Side-chain recognition between a minibinder and an SCP2 domain-containing protein

The target is an SCP2 domain-containing protein: MSLKNDKFPSSAAFDEINNALNASEADRKDAMKQGNAVFAFTLKNAAGETESWHIDLKNKGAVGTGVGEKPTVTLSLSESDFGSLVAGKANAQRLFMSGKLKIKGDVMKATKLDPILKKAQTKAKL

The starting binder is: SSRLFRGFARFFLQLYEAIREFIEELEESEDGESEESREKRKEYEELAEIFAKMHRFFVRLASR

Modelled complex:
Amino acid sequence: MSLKNDKFPSSAAFDEINNALNASEADRKDAMKQGNAVFAFTLKNAAGETESWHIDLKNKGAVGTGVGEKPTVTLSLSESDFGSLVAGKANAQRLFMSGKLKIKGDVMKATKLDPILKKAQTKAKL
Amino acid sequence: SSRLFRGFARFFLQLYEAIREFIEELEESEDGESEESREKRKEYEELAEIFAKMHRFFVRLASR
């Protein structure tokens, strides 16, 4: 069954990743060795609905729906920004610094500072 | 597709670069050698390594 959700057109990307992982067992196992993590994406569409997908490079070597219980990293952004990013039409660093891309997960326990607040305190008003 | 995977590779490289900026700012701050700053720096370094790994993962997918 397809991972794409038609209400989130850019989610077609998750099918392509999953297909690539399934194409070769050797490549899937190498990807798990290199990644060794679970990466979740939570997308918000124009109607305000949210949906999540995850790339499991720790246990399964596969893409699934939902975030799971303890993803290593969760990236949250609008569906349209996600589409623009993977198409090379947007800059992830700028989205992160502006607060449009949010990062959370197990690794950021003590440093959950908002990039916008950090940016305003240290340097950039650009 | 190869174009899609290159897009993801660039995505994670840009996230890596963003985190590197925060690490550099912590090192340059007046209390950059404090225990609090060192703990924040360690967490940011772990996150940056994860993004670098994802960058390389998608570079590999793009090269197939």
């Amino acid at each position: 069954m397809s991972l794409k959700n038609d209400k989130f057109p850019s989610s077609a990307a998750f099918d392509e990743i999953n297909n690539a992982l399934n194409a070769s067992e050797a490549d899937r196992k190498d990807a798990m060795k290199q990644g060794n993590a679970v990466f979740a994406f939570t997308l918000k569409n124009a109607a305000g609905e949210t949906e999540s997908w995850h790339i499991d490079l720790k246990n399964k070597g596969a893409v699934g729906t939902g975030v799971g219980e303890k993803p290593t990293v969760t990236l949250s952004l609008s569906e349209s920004d996600f589409g623009s990013l993977v198409a090379g039409k947007a800059n992830a660093q700028r989205l992160f610094m502006s607060g449009k891309l949010k990062i959370k997960g197990d690794v950021m326990k003590a440093t959950k500072l908002d990039p916008i607040l950090k940016k305003a305190q240290t340097k950039a008003k650009l | 597709s190869s174009r899609l995977f290159r897009g993801f590779a660039r995505f994670f490289l840009q996230l890596y670069e963003a985190i590197r900026e925060f690490i550099e700012e912590l090192e340059e701050s007046e209390d950059g050698e404090s225990e609090e700053s060192r703990e924040k720096r360690k967490e940011y370094e772990e996150l940056a390594e994860i993004f670098a790994k994802m960058h390389r993962f998608f570079v590999r997918l793009a090269s197939r």

All structures and binding effects described here are predictions, and none is an experimental finding.

Due to the binder substitutions leucine 4 to methionine, leucine 47 to valine and leucine 61 to glutamate, the predicted interaction is undermined. Met4 keeps the leucine's contacts, but the shorter Val47 lets go of target Ile103, Val107 and Met108, and Glu61 only grazes target Ala20. Lost hydrophobic packing is the likely cost, and the starting design remains the incumbent.

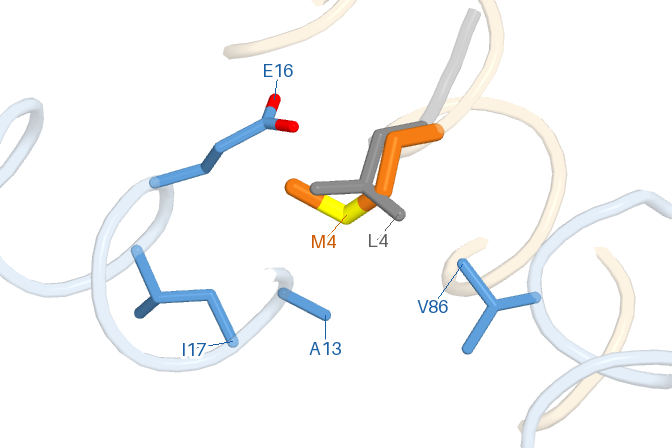
Leucine 4 to methionine beside target Ala13, Glu16 and Val86, with the old side chain gray, the new one orange and target residues blue. Here and below, any dashes link polar atoms that lie close in one sampled model; the text counts only contacts that most of the models share.

Changing leucine 4 to arginine and glutamate 43 to alanine appears to have little effect on predicted binding. Arg4 gives up target Val86 but forms a salt bridge with target Glu16, while Ala43 loses the hydrogen bonds to target Ala110 and Thr111. Neither substitution is kept.

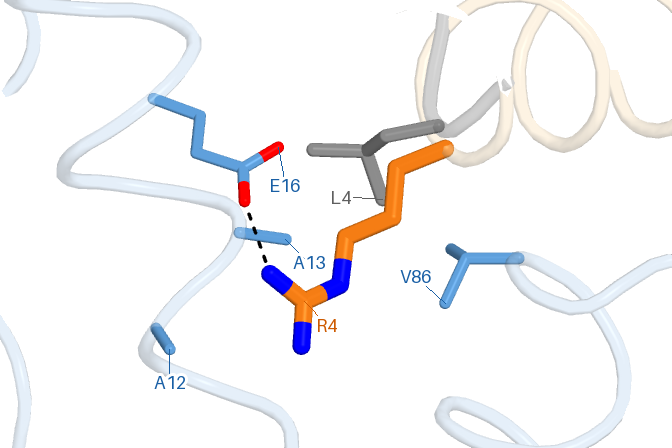
Leucine 4 to arginine near target Ala13, Glu16 and Val86.

Swap leucine 26 to valine and isoleucine 50 to glutamate, and the design ends up a stronger predicted binder, becoming the incumbent. Glu50 stays against target Phe39 and trades target Val73 and Val107 for Thr72, a more polar neighbour. Leu26 had only brushed target Lys118, and Val26 makes no lasting contact. These shifts do not clearly explain the gain.

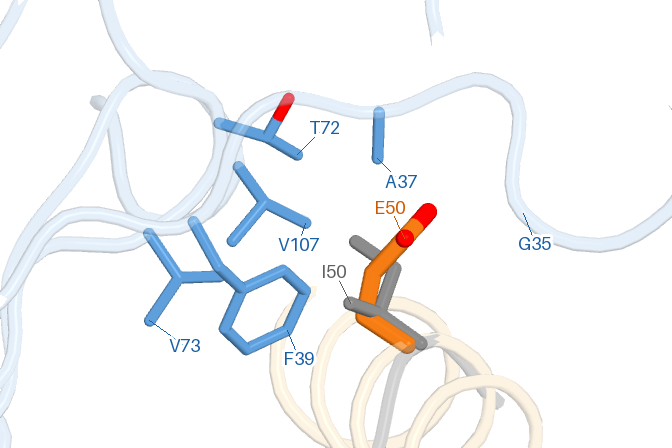
Isoleucine 50 to glutamate among target Phe39, Thr72, Val73 and Val107.

In the next variant, leucine 4 to threonine and phenylalanine 11 to methionine render the modelled binder about as sticky as the incumbent, which stays. Thr4 adds a hydrogen bond to target Glu16. Met11 holds target Phe82 and Leu85 while releasing Ala92 and Leu101, suggesting that a ring is optional here.

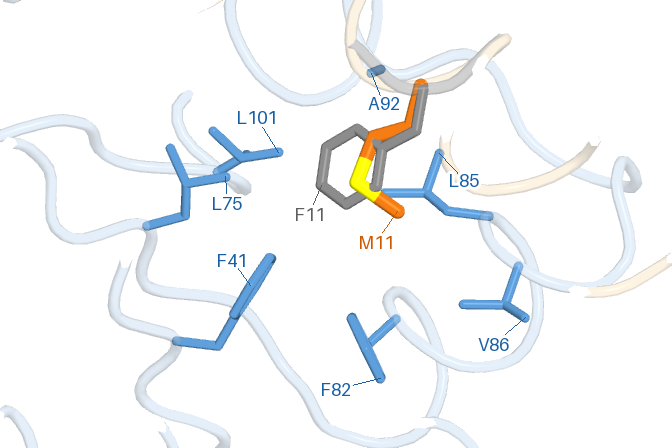
Phenylalanine 11 to methionine among target Phe82, Leu85, Ala92 and Leu101.

With leucine 4 to valine, phenylalanine 22 to leucine and glutamate 50 to leucine, the computed interaction is essentially undisturbed. Val4 preserves the old contacts. Leu22 retains target Phe96 but not Met97, Leu113 or Pro115, and Leu50 retains target Phe39 but not Thr72. The incumbent stands.

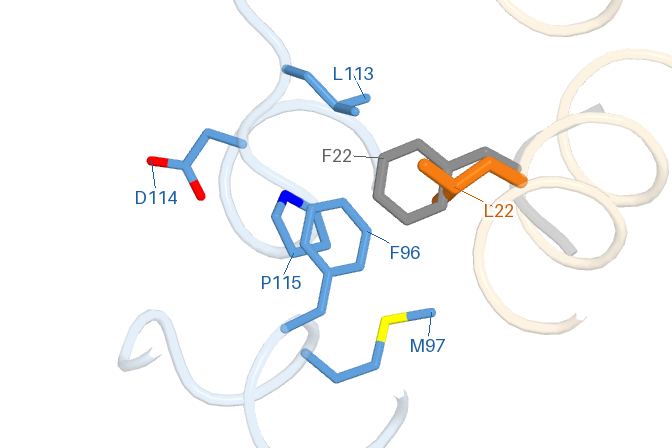
Phenylalanine 22 to leucine near target Phe96, Met97, Leu113 and Pro115.

Changing leucine 4 to threonine and phenylalanine 8 to leucine appears to leave predicted binding much the same, and neither is adopted. Thr4 again bonds to target Glu16. Leu8 loses target Ala13 but still rests against Ile17, Phe82 and Val86, so a smaller hydrophobic group seems adequate for this patch.

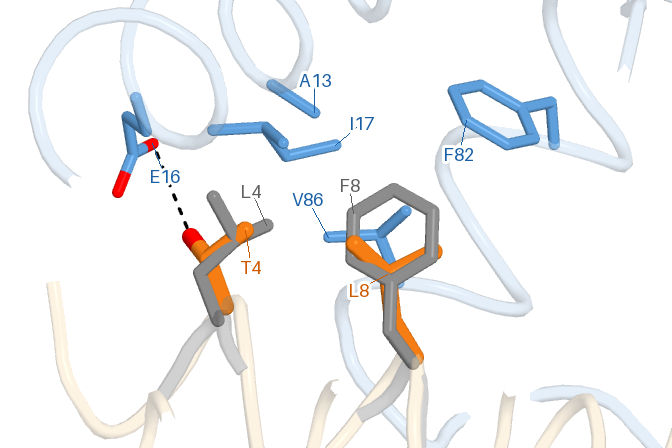
Phenylalanine 8 to leucine and leucine 4 to threonine beside target Glu16, Ile17, Phe82 and Val86.

Swap phenylalanine 22 to leucine, serine 37 to glycine and lysine 40 to arginine, and the result is a stronger predicted binder and a new incumbent. Where Lys40 skimmed target Thr111, Arg40 lies against target Ile116 and pairs its positive charge with target Asp114, which also gains a hydrogen bond from binder Tyr44. Leu22 meets target Phe96, Met97 and Leu117, and binder Val26 now reaches target Ile116. Position 37 has no stable contact before or after. The network around Asp114 may help, but no substitution is tested alone.

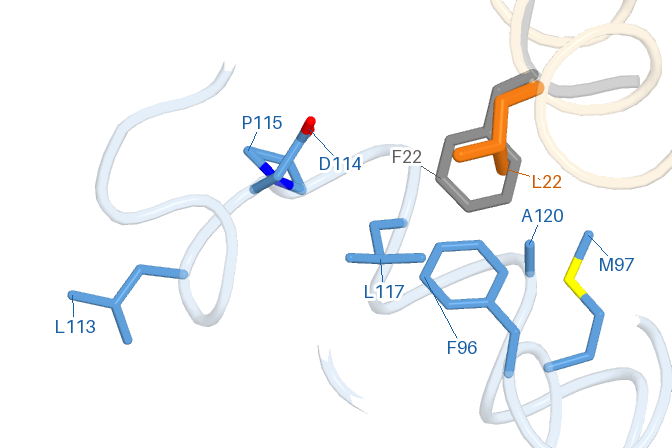
Phenylalanine 22 to leucine near target Phe96, Met97, Asp114 and Leu117.

Leucine 4 to threonine and glutamate 17 to asparagine together render the binder neither clearly more nor less sticky in the prediction. Thr4 exchanges contact with target Ala13 for the hydrogen bond to target Glu16, and either side chain at binder position 17 merely brushes target Gln93. The incumbent is retained.

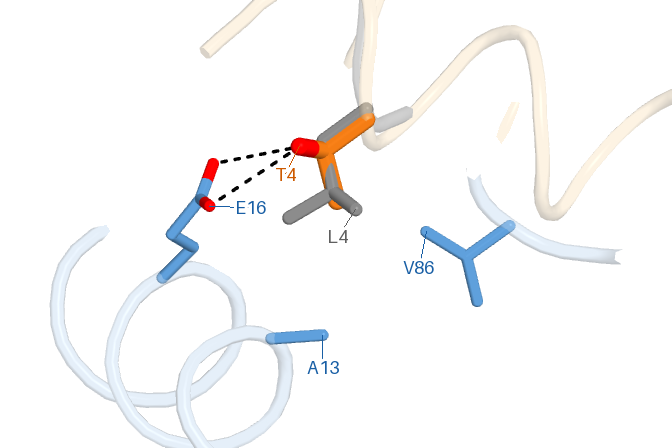
Leucine 4 to threonine beside target Ala13, Glu16 and Val86.

Due to glutamate 43 to tryptophan, lysine 53 to leucine and arginine 64 to lysine, the modelled interaction is weakened, and the variant is dropped. Trp43 finds target Lys109, and Lys64 preserves the salt bridge to target Asp27. Leu53, however, cannot donate the lysine's hydrogen bond to the backbone of target Gly35. That loss may contribute, as may looser packing around binder Leu22.

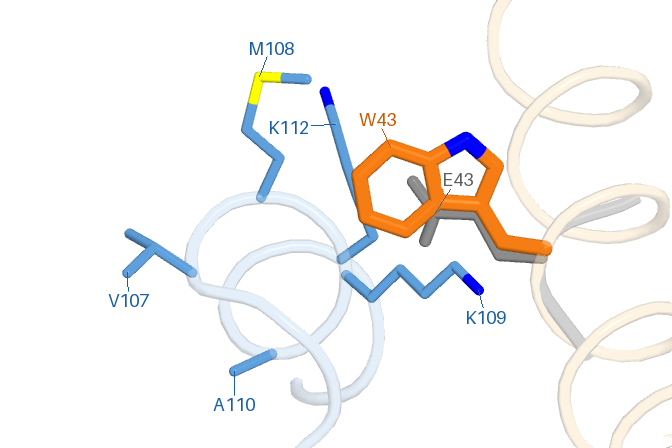
Glutamate 43 to tryptophan near target Val107, Lys109 and Ala110.

Changing phenylalanine 5 to tyrosine, leucine 15 to phenylalanine and glutamate 50 to tyrosine appears to impair predicted binding severely. Tyr5 bonds to the backbone of target Glu16 but abandons the packing against target Glu16, Ile17 and Ala20. Phe15 trades target Ala92 for Phe96 and Ile103, and Tyr50 adds target Ala37. Despite these new contacts, the larger side chains may disturb how the helices sit. None is kept.

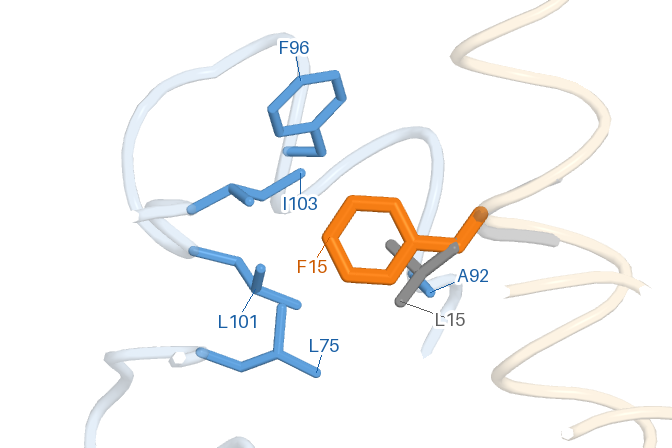
Leucine 15 to phenylalanine among target Leu75, Phe96, Leu101 and Ile103.

Swap glutamate 25 to aspartate, serine 29 to phenylalanine and phenylalanine 51 to tryptophan, and the design ends up a weaker predicted binder than the incumbent. Asp25 maintains the salt bridge to target Lys123, and Phe29 finds no stable partner. Trp51 keeps target Val73, Leu75 and Ile103 but loses Phe39. Binder Phe12 and Leu15 also leave target Leu75, suggesting that the bigger ring crowds its neighbours.

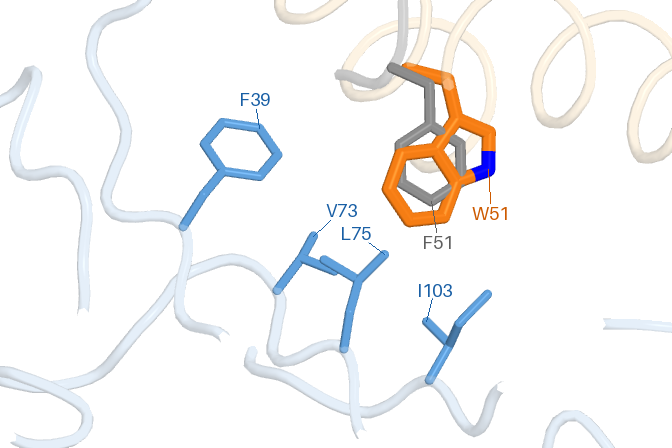
Phenylalanine 51 to tryptophan among target Phe39, Val73, Leu75 and Ile103.

In another variant, leucine 22 to glycine and leucine 47 to isoleucine render the modelled binder less sticky than the incumbent. Glycine has no side chain to cover target Phe96, Met97 and Leu117. Ile47, branched nearer the backbone, loses the close fit with target Val73, Ile103, Val107 and Met108. Binder Arg40 also parts from target Asp114, and either substitution could be responsible.

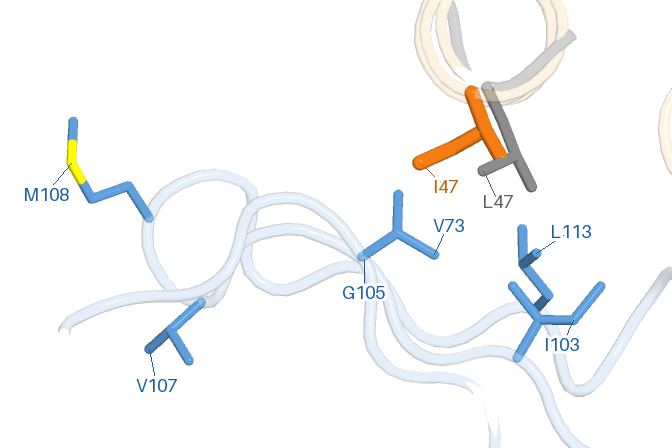
Leucine 47 to isoleucine among target Val73, Ile103, Val107 and Met108.

Due to phenylalanine 8 to lysine and tyrosine 44 to lysine, the predicted interaction is badly undermined, and both are discarded. Lys8 forms a salt bridge with target Glu16 but leaves target Phe82 and Val86. Lys44 forms one with target Asp114 but leaves target Met108. The ion pairs apparently cannot repay the lost hydrophobic burial.

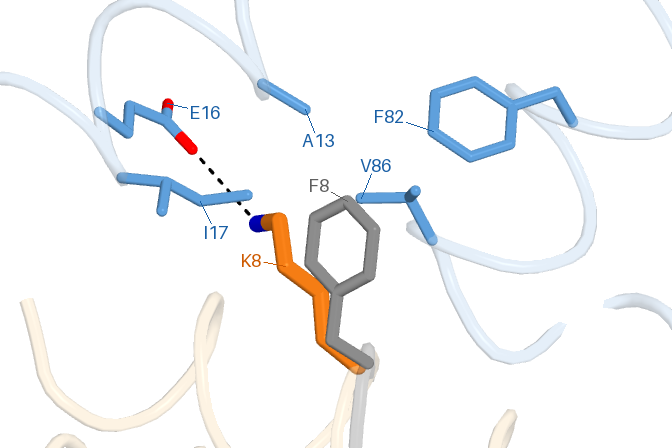
Phenylalanine 8 to lysine beside target Glu16, Ile17, Phe82 and Val86.

Changing phenylalanine 5 to valine, glutamate 21 to leucine and phenylalanine 51 to histidine appears to impair computed binding, so the incumbent stays. Val5 falls short of target Glu16, Ile17 and Ala20. Leu21 touches target Gln93 and Met97 but forfeits the hydrogen bond to Gln93, and the more polar His51 loses target Leu75 and Ile103. Each loss could contribute.

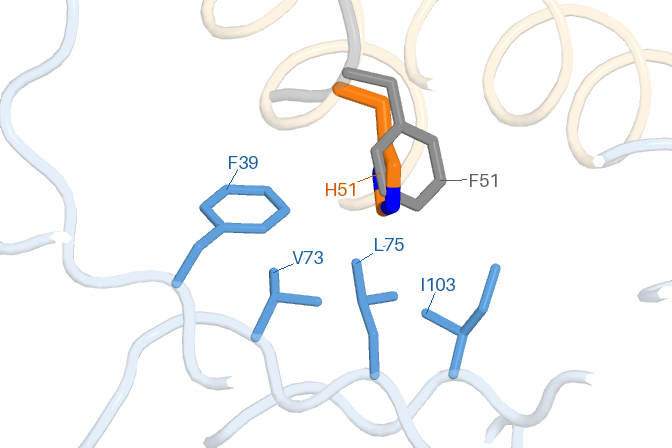
Phenylalanine 51 to histidine among target Phe39, Val73, Leu75 and Ile103.

Swap glutamate 25 to alanine and phenylalanine 57 to tryptophan, and the design is expected to bind much like the incumbent, which it does not replace. Ala25 loses the salt bridge to target Lys123, while Trp57 adds target Ile55 to the old ring's contacts. The effects may be small or may cancel.

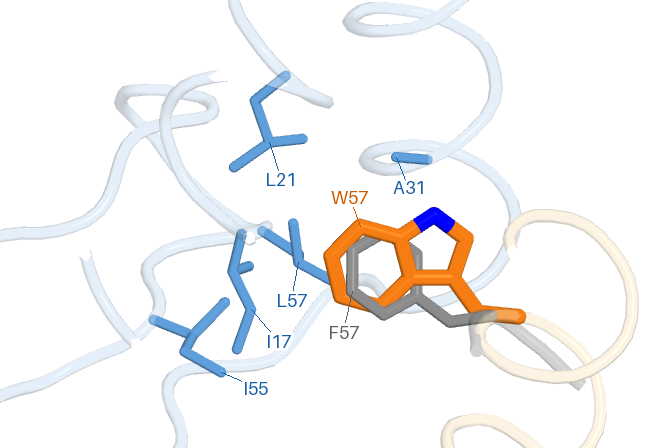
Phenylalanine 57 to tryptophan among target Ile17, Leu21, Ala31, Ile55 and Leu57.

Together, phenylalanine 11 to threonine, arginine 40 to tyrosine and phenylalanine 57 to alanine leave the modelled binder about as sticky as before, and are not adopted. Thr11 nearly withdraws from its hydrophobic patch. Tyr40 gives up the salt bridge to target Asp114 and lies against target Leu113 and Ile116. Ala57 exchanges target Ile17, Leu21, Ala31 and Leu57 for Gln34. New packing by binder Phe8 and Met54 may compensate, but the contacts leave this tolerance largely unexplained.

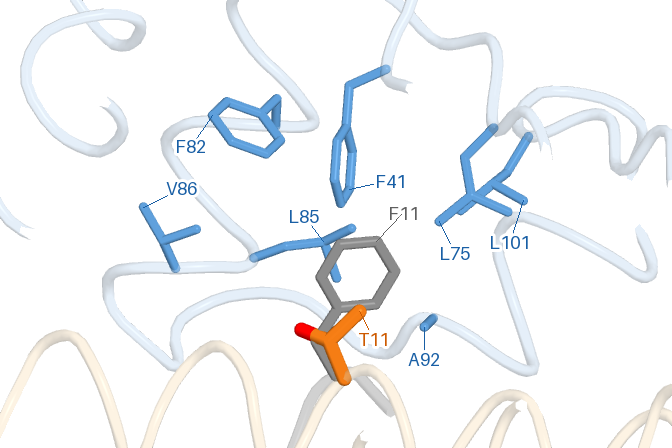
Phenylalanine 11 to threonine among target Phe82, Leu85, Ala92 and Leu101.

Due to serine 1 to arginine, glutamine 14 to histidine and alanine 18 to aspartate, the computed interaction is greatly weakened, and the incumbent stands. Arg1 replaces a backbone hydrogen bond to target Glu16 with a salt bridge. His14 loses the contact with target Asn91 and the hydrogen bond to the backbone of target Ala92. Asp18 keeps the alanine's neighbours, target Gln93 and Phe96, but a charge against that ring is probably costly. Binder Glu21 also loses its bond to Gln93.

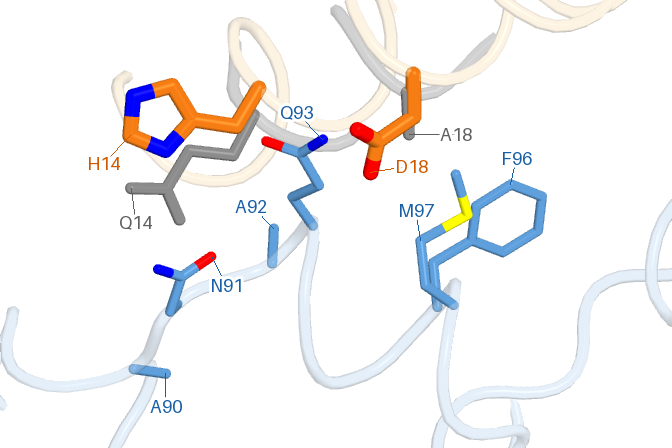
Alanine 18 to aspartate and glutamine 14 to histidine near target Asn91, Ala92, Gln93 and Phe96.

Changing phenylalanine 5 to histidine, alanine 18 to leucine and arginine 60 to threonine appears to reduce predicted binding. His5 retains only target Ile17, Leu18 retains only target Phe96, and the short, neutral Thr60 cannot form the salt bridge to target Asp30. Their shares in the loss are unknown, and none is carried forward.

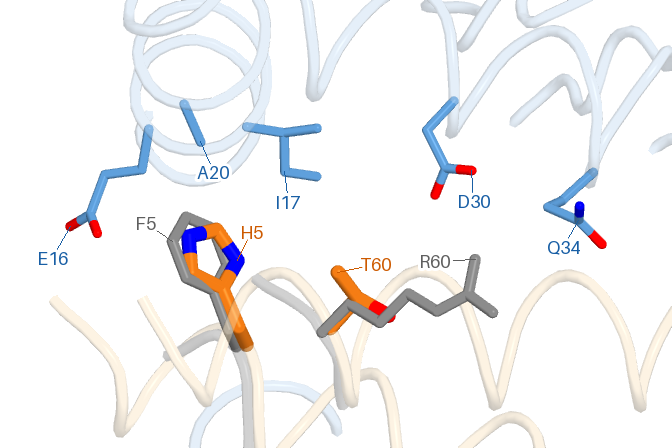
Phenylalanine 5 to histidine and arginine 60 to threonine with target Ile17, Ala20 and Asp30.

Swap glutamate 21 to glutamine and phenylalanine 51 to glutamate, and the design ends up a weaker predicted binder and is set aside. Gln21 preserves the hydrogen bond to target Gln93 and adds contact with target Met97. Glu51 keeps target Phe39 but loses Val73, Leu75 and Ile103, making it the likelier cause, since a carboxylate is poorly suited to such nonpolar surroundings.

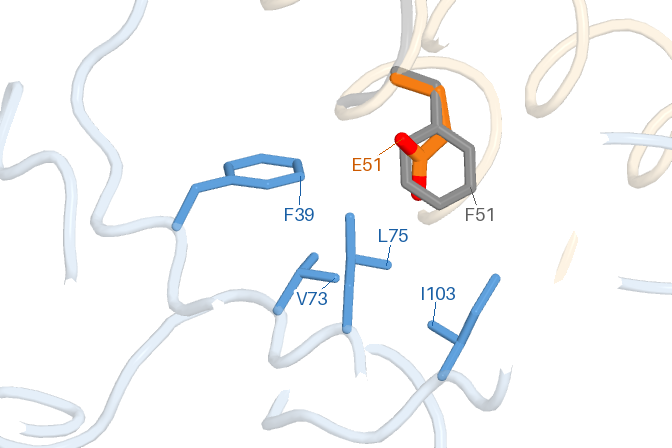
Phenylalanine 51 to glutamate among target Phe39, Val73, Leu75 and Ile103.

The best design overall carries phenylalanine 22 to leucine, leucine 26 to valine, serine 37 to glycine, lysine 40 to arginine and isoleucine 50 to glutamate. It is predicted to bind far better than the starting design, with a confidently modelled interface. Its sequence is: SSRLFRGFARFFLQLYEAIRELIEEVEESEDGESEEGRERRKEYEELAEEFAKMHRFFVRLASR

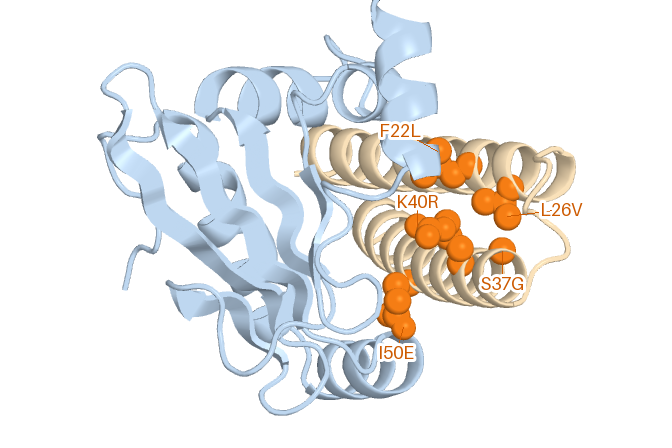
The final complex, with the target pale blue, the binder pale orange and side chains that differ from the start as orange spheres.

The predictions favor a broad hydrophobic face of well-fitted side chains, although grouped substitutions make each assignment an inference. On the binder, the interface seems to rest on phenylalanine at 5 and 51, phenylalanine or leucine at 8 and 22, and leucine at 15 and 47, with a small alanine at 18. Favored polar contacts include Gln14 and Lys53 to the target backbone, Tyr44 to target Asp114 and Arg60 to target Asp30. Binder Arg40 and Glu50 accompany the gains, though neither looks indispensable, and positions 4, 11 and 57 tolerate varied side chains. The predictions disfavor charge at 8, 18 or 51, extra bulk at 15 or 51, branching near the backbone at 47, glycine at 22, and smaller or more polar groups at 5.